Mutations in a nanobody designed against Pseudomonas oligoribonuclease

A leucine projecting from a helix marked the site on Pseudomonas oligoribonuclease, a surface of helices and loops where hydrophobic side chains lay among polar ones. The binder was a nanobody (VHH).

Target sequence: MTRSQRRLPWLDLETTGFTELFDRRVYEHRILEIGAVVTDEHFTVLASTSIVIQQPMVRVLELSDEAVTRMHTNNGLFDEVVKSFTTLKAAEHQLIQFYRQNGVSKKVEPLCGSGIHFDRMFIEAQMPELHDFLYYRNLDISSVKEFLKTVSPSFEPSKRQQHRALPDILESVAEAKTYRALLAPLLEQD

Starting nanobody: QVQLQESGGGLVQPGSSLRLSCAASGFTFSKYAMHWVRQAPGKGPEWVSIILAEGNLGNYATSVKGRFSISRDNPSKTLYLQMNSLRPEDSAVYYCARSDPDDANLLQTFEGGEYRGQGTQVTVSS

Predicted complex (target, then binder):
């Protein structure tokens, strides 16, 4: 019996704002927090990290609308941003090292998460070394959820409770485990 | 030369209110965000609140949200901090400080001392 050797990179970002696909505002908005997880192909969590990014609070407040400002004030993220000394560049290098140290190979496994196109826009614009490290394919749990809802409309979305990057990506991993459990009996090979 | 002078501190009982003022000169006050930092004896500086140059949006540390209110009057070049429901843990020297738009870390700039006043003591006696 061969144990799973796949190591899947998971990532979530917290930012000053949301960006529409064809809007150039991704260059203006700032990354505030990065949550990252490595799992095997069964979605067992093997390692996790969270990095809060040093940002100019004047710019953060200028870019954040009222809802974003209230959310990140209440969940404590702004308190942590004020205290952070980790630049985005340093965080990018730390994240690549985190993935390598936990067995993620450059350009091999899909990037995993929920609404990954949003994260990809920020990564491509603001973290070019991470962009070059990651494979272009996605494993997007929100797409799996939408597919399952075409079969069973009563499928409830996972709740996002904290709007903090690591807790939120761990919820996505847990959601993926649920979907795998539903599908594995149908597709499992002996 | 940036000059900031805080006032309005004092000794009060828990649950009391105080209003701090900060008089600014030596720069175009209306062009800069302003913030409050506090420092208790033997502790590092703690940011309290920030207000943007336009004066309509304030933000607060989690520890003071709902109790403190920041405001500014650009014509008089004055920054304010209204402190309600004061607690013993609010006891500190309170400083006002100027925020530059590209200042990567408010607390590092505060430690440099160039953009802050002498502070005003707030003591909440239990």
């Amino acid at each position: 019996m061969t144990r799973s050797q796949r190591r899947l990179p998971w990532l979530d970002l917290e930012t000053t704002g949301f960006t529409e696909l064809f809007d150039r505002r991704v260059y203006e908005h700032r990354i505030l927090e990065i949550g990252a997880v490595v799992t095997d192909e069964h979605f067992t969590v093997l390692a996790s990290t969270s990095i809060v990014i040093q940002q100019p609070m004047v710019r953060v407040l200028e870019l954040s609308d009222e809802a974003v400002t209230r959310m990140h004030t209440n969940n404590g993220l702004f308190d942590e941003v004020v205290k952070s000394f980790t630049t985005l560049k340093a965080a990018e290098h730390q994240l690549i090292q985190f993935y390598r140290q936990n067995g993620v190979s450059k350009k091999v496994e899909p990037l995993c998460g929920s609404g990954i196109h949003f994260d990809r826009m920020f990564i491509e614009a603001q973290m070019p070394e991470l962009h070059d490290f990651l494979y272009y394919r996605n494993l997007d749990i929100s797409s799996v959820k939408e597919f399952l809802k075409t079969v069973s409309p009563s499928f409830e979305p996972s709740k996002r409770q904290q709007h903090r990057a690591l807790p939120d990506i761990l919820e996505s991993v847990a959601e993926a485990k649920t979907y795998r459990a539903l599908l594995a009996p149908l597709l499992e090979q002996d | 030369q940036v000059q900031l002078q805080e006032s309005g501190g004092g000794l009060v009982q828990p649950g009391s209110s105080l209003r701090l003022s900060c008089a600014a000169s030596g720069f175009t006050f209306s062009k800069y965000a302003m913030h409050w930092v506090r420092q208790a004896p033997g502790k590092g500086p703690e940011w309290v609140s920030i207000i943007l140059a336009e004066g309509n949006l304030g933000n607060y540390a989690t520890s003071v949200k709902g109790r403190f209110s920041i405001s500014r009057d650009n014509p008089s070049k004055t920054l304010y901090l209204q402190m309600n429901s004061l607690r013993p843990e609010d006891s500190a020297v309170y400083y006002c400080a100027r925020s530059d738009p590209d200042d990567a870390n408010l607390l590092q700039t505060f430690e440099g001392g160039e953009y802050r006043g002498q502070g005003t003591q707030v003591t909440v006696s239990s």

Every structure and effect described here came from a computed prediction of the interface, not from measurement. Residues were numbered sequentially along each chain, not by an antibody scheme. Each mutant was compared with the parent, meaning the best design up to that point.

1. L52F put an aromatic ring in CDR2, where Leu52 had rested against target Val58, Leu61 and Glu62. Per the model, the mutation probably lowered affinity by a wide margin, and the parent stood. The mutant could not be placed reliably on the target, perhaps because the ring was too bulky for that helical face.

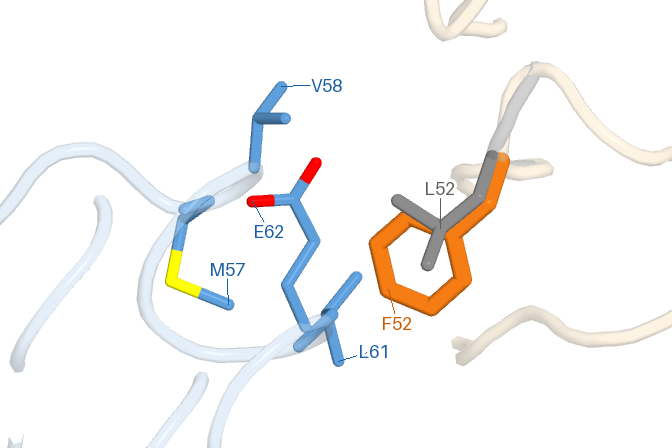
L52F laid onto the parent's pose beside target Met57, Val58, Leu61 and Glu62, with the old side chain gray, the new one orange and target residues blue. Throughout, dashed lines are the polar contacts of just the one model drawn; the text goes by what most predictions agree on, which may be fewer bonds.

2. N105Y replaced a CDR3 asparagine that hydrogen-bonded to the backbone of target Val82 and Ser84 and leaned on Phe85. The predicted call was greatly reduced binding, and the mutation was dropped. No dependable pose emerged. A short amide suits exposed backbone, and tyrosine presumably could not fit the same space.

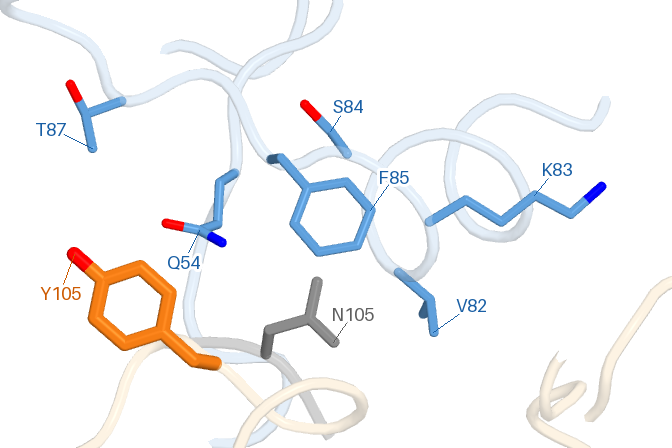
N105Y with target Gln54, Val82, Lys83, Ser84, Phe85 and Thr87.

3. D102S removed a negative charge from CDR3, where Asp102 only grazed target Pro56. Upon this mutation, the complex was predicted to form less readily, so aspartate stayed. The serine's contacts were uncertain. So slight an original contact explained little, though the charge may have mattered at longer range.

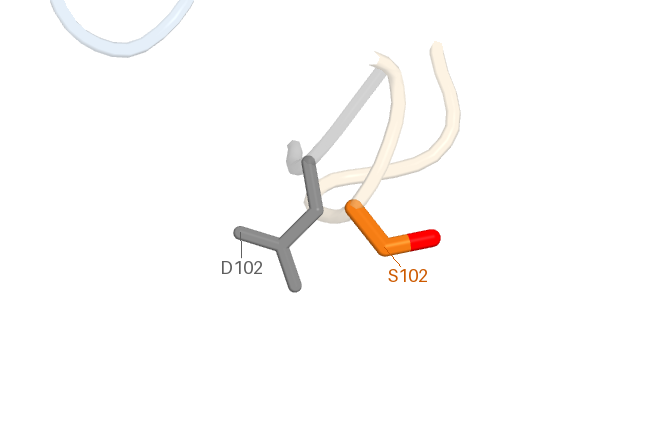
D102S, with no target residue near enough to be drawn.

4. Q108R placed a longer, positive side chain where CDR3 Gln108 lay against target Phe85. It was computed to be strongly unfavorable for binding and was not kept. The model found no convincing arrangement, possibly because a charge was less welcome than a neutral amide beside the ring.

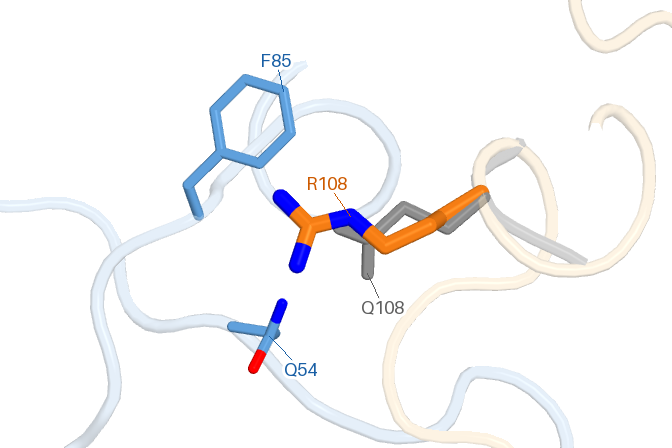
Q108R with target Gln54 and Phe85.

5. L107W enlarged the CDR3 leucine that sat on target Val82. According to the structural model, it decreased binding sharply, and the parent remained. The mutant had no trustworthy pose. Leucine against valine is a compact aliphatic contact, and the indole probably had the wrong shape for it.

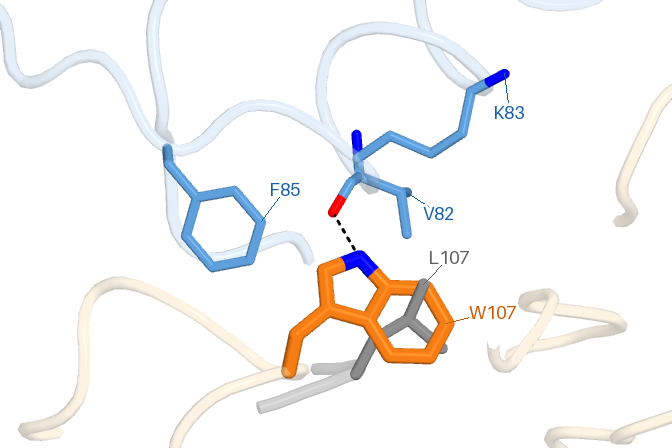
L107W with target Val82, Lys83 and Phe85.

6. D103M gave CDR3 a flexible hydrophobic side chain in place of Asp103, which brushed target Pro56 and Met57. The model indicated that affinity probably fell, and the mutation was set aside. No new contacts could be assigned with confidence. The old ones offered little explanation, although the aspartate may have helped shape the loop.

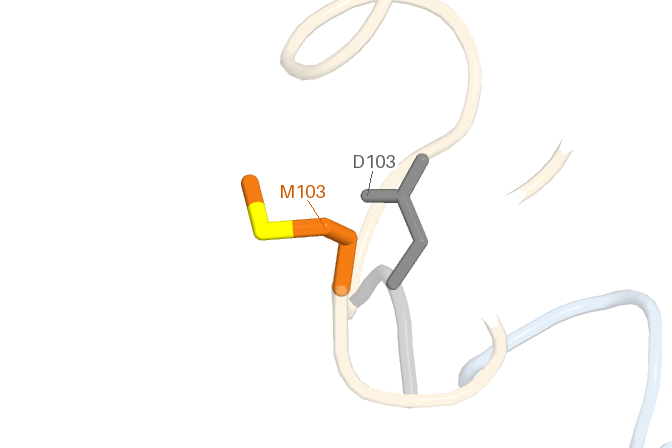
D103M, with no target residue within drawing distance.

7. S99H introduced a ring near the start of CDR3, where Ser99 made glancing contact with target Val58. The prediction was much weaker binding, so serine was retained. The docking became uncertain, which suggested little room for a larger side chain at the base of the loop.

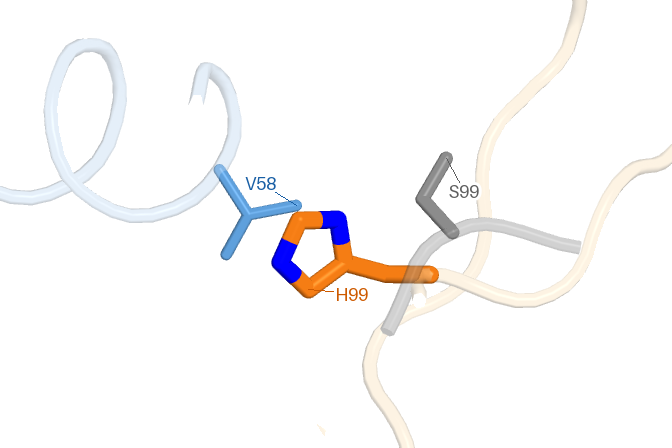
S99H with target Val58.

8. L107V shortened the binder leucine that met target Val82 while keeping it aliphatic. With this mutation, the modelled complex formed far less readily, and the parent stood. No reliable pose was found. Since tryptophan had also fared badly, the position seemed to need leucine's reach and shape as well as its hydrophobicity.

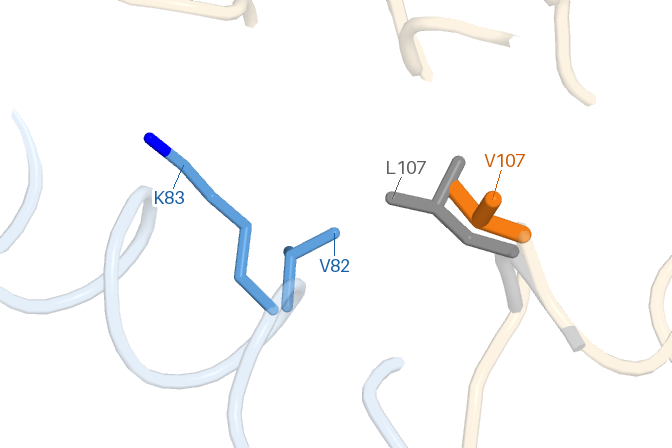
L107V with target Val82 and Lys83.

9. D100S took the carboxylate from CDR3 Asp100, which scarcely reached target Val58. The mutation was predicted to be highly unfavorable for binding and was discarded. The mutant's placement was unresolved. That marginal contact did not account for so large a loss, and a role in holding the loop's conformation was one possibility.

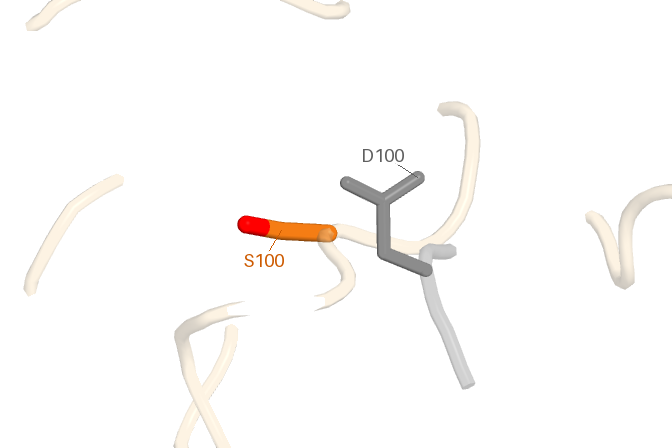
D100S laid onto the parent's pose, with no target residue close enough to show.

10. Q108D put a short acid in place of the binder glutamine resting on target Phe85. In the structural model, binding decreased steeply, so glutamine stayed. The aspartate's contacts could not be established. Charges of both signs had now done poorly here, consistent with a preference for a neutral side chain of glutamine's length.

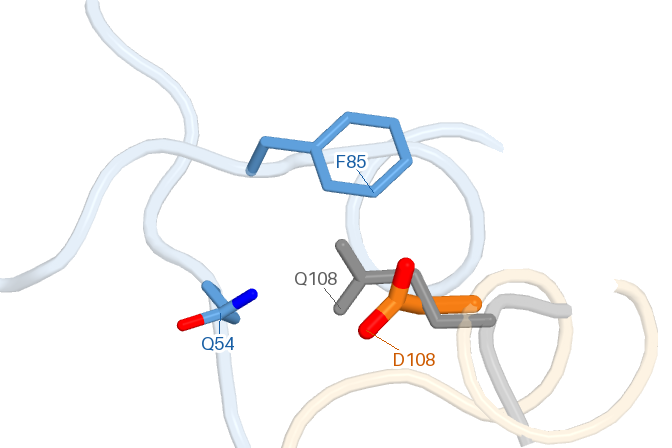
Q108D with target Gln54 and Phe85.

11. S99K set a long, positive side chain where binder Ser99 just touched target Val58. Per the model, it probably cost a great deal of affinity, and the parent was kept. There was no credible pose to inspect. As with histidine, crowding at the foot of CDR3 was a plausible cause.

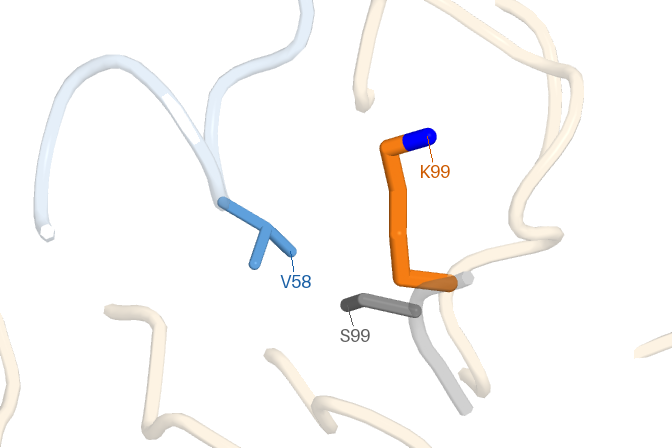
S99K with target Val58.

12. A104S added a hydroxyl to CDR3 Ala104, whose methyl group nestled against target Gln54. The predicted call was a large reduction in binding, so alanine remained. The model could not settle on an orientation. Even a small hydroxyl is costly to bury without a hydrogen-bond partner, which may have been the difficulty.

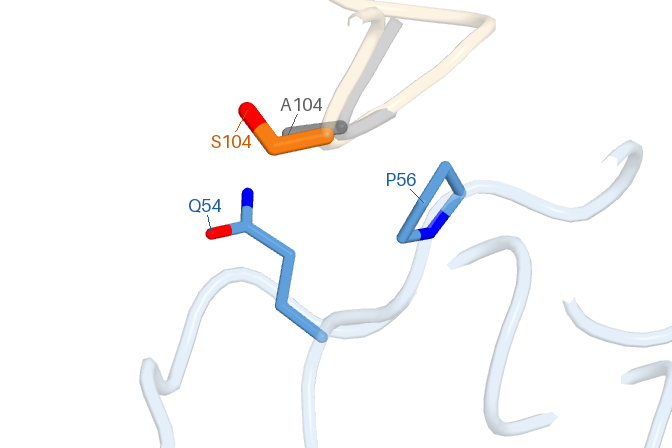
A104S with target Gln54 and Pro56.

13. L106F exchanged the CDR3 leucine lying against target Met57 for an aromatic residue. Upon this mutation, the complex was predicted to form more readily, and the mutant became the parent. Phe106 itself kept no consistent target contact. In CDR2, however, Ile50 now met target Met57 and Val58, and binder Leu57 met target Leu61, while in CDR3 Asn105 lost its hydrogen bonds to the backbone of target Val82 and Ser84. The benefit was probably indirect, arising from a shift in how the nanobody sat.

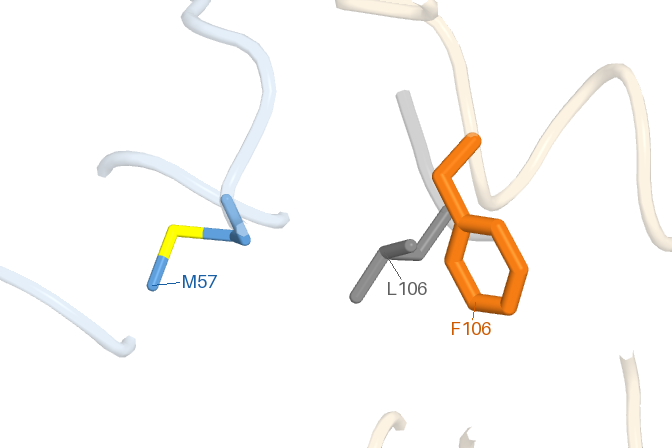
L106F with target Met57.

14. G58S added a side chain at CDR2 Gly58, which had no persistent contact with the target. It was computed to be favorable for binding and was carried forward with L106F. Ser58 only skimmed target Leu61. Framework Trp47 gained contact with target Met57, while binder Ile50 and Asn59 lost their packing against target Leu61. These exchanges did not clearly explain the gain, but replacing a flexible glycine may have steadied CDR2.

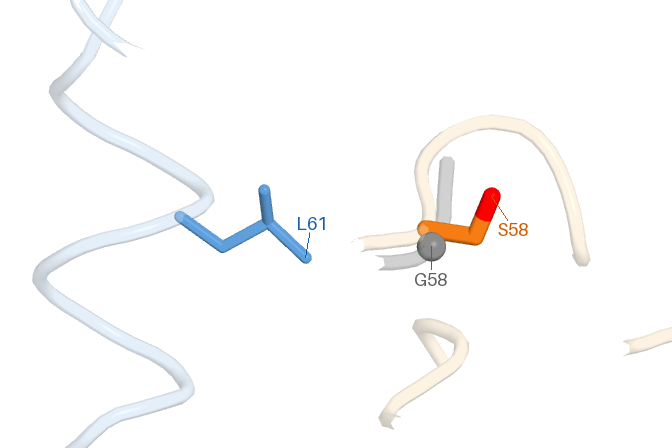
G58S with target Leu61.

15. N59T altered a CDR2 asparagine that, in this parent, hydrogen-bonded to target Thr73 and lay against Phe78. According to the structural model, it increased binding, and it was kept. Thr59 preserved both contacts and also packed against target Leu61, although binder Trp47 lost its contact with target Met57. Threonine's hydroxyl and methyl groups likely suited this border between polar and hydrophobic surface.

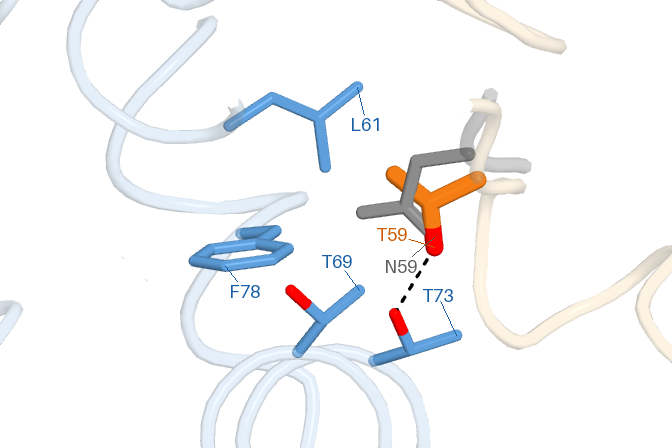
N59T with target Leu61, Thr69, Thr73 and Phe78.

The best design overall combined L106F, G58S and N59T. Its predicted binding ranked far above that of the starting nanobody, and its interface was modelled with confidence.

Final nanobody: QVQLQESGGGLVQPGSSLRLSCAASGFTFSKYAMHWVRQAPGKGPEWVSIILAEGNLSTYATSVKGRFSISRDNPSKTLYLQMNSLRPEDSAVYYCARSDPDDANFLQTFEGGEYRGQGTQVTVSS

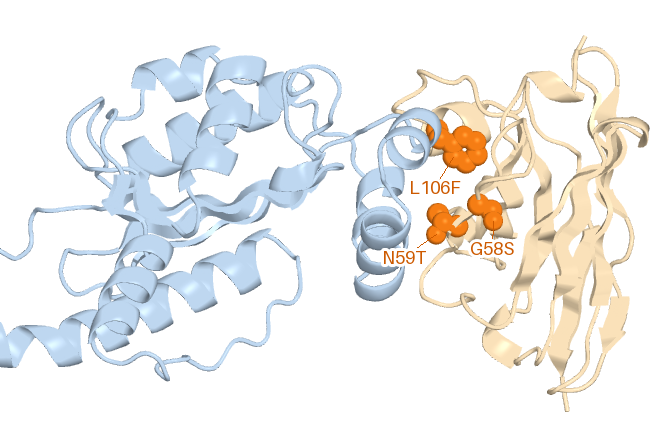
The whole final complex, with the target pale blue, the binder pale orange and the side chains changed by L106F, G58S and N59T as orange spheres.

The predictions favored a binder that covered the target's hydrophobic helical surface with closely fitting side chains. In CDR2, Ile50 lay against target Met57 and Val58, Leu52 against target Val58 and Leu61, and Leu57 against target Leu61. Framework Trp47 covered target Phe78, Asp79 and Val82, and CDR3 Leu107 met target Val82 and Lys83. Of these binder residues only Leu52 and Leu107 were varied, and leucine was preferred at both.

Polar contacts completed the modelled interface. Binder position 59 did better with threonine, which could pack while hydrogen-bonding to target Thr73. In the framework, left unmutated, Thr62 hydrogen-bonded to target Asp79 and the Thr73 backbone, and Lys65 to target Asn74. In the final CDR3, Asp102 formed a salt bridge with target Arg59, a possible reason to keep that acid. Binder Ala104 fitted against target Gln54, Gln55 and Pro56, and binder Asn105 hydrogen-bonded to that same glutamine.

Away from the main contacts, the predictions favored phenylalanine at binder position 106, serine at 58 and 99, aspartate at 100 and 103, and glutamine at 108, so a residue with little contact was not necessarily free to change. They argued against extra bulk at 52, 99 and 105, a larger or smaller residue at 107, a hydroxyl at 104, either charge at 108, and removal of the acids at 100, 102 and 103.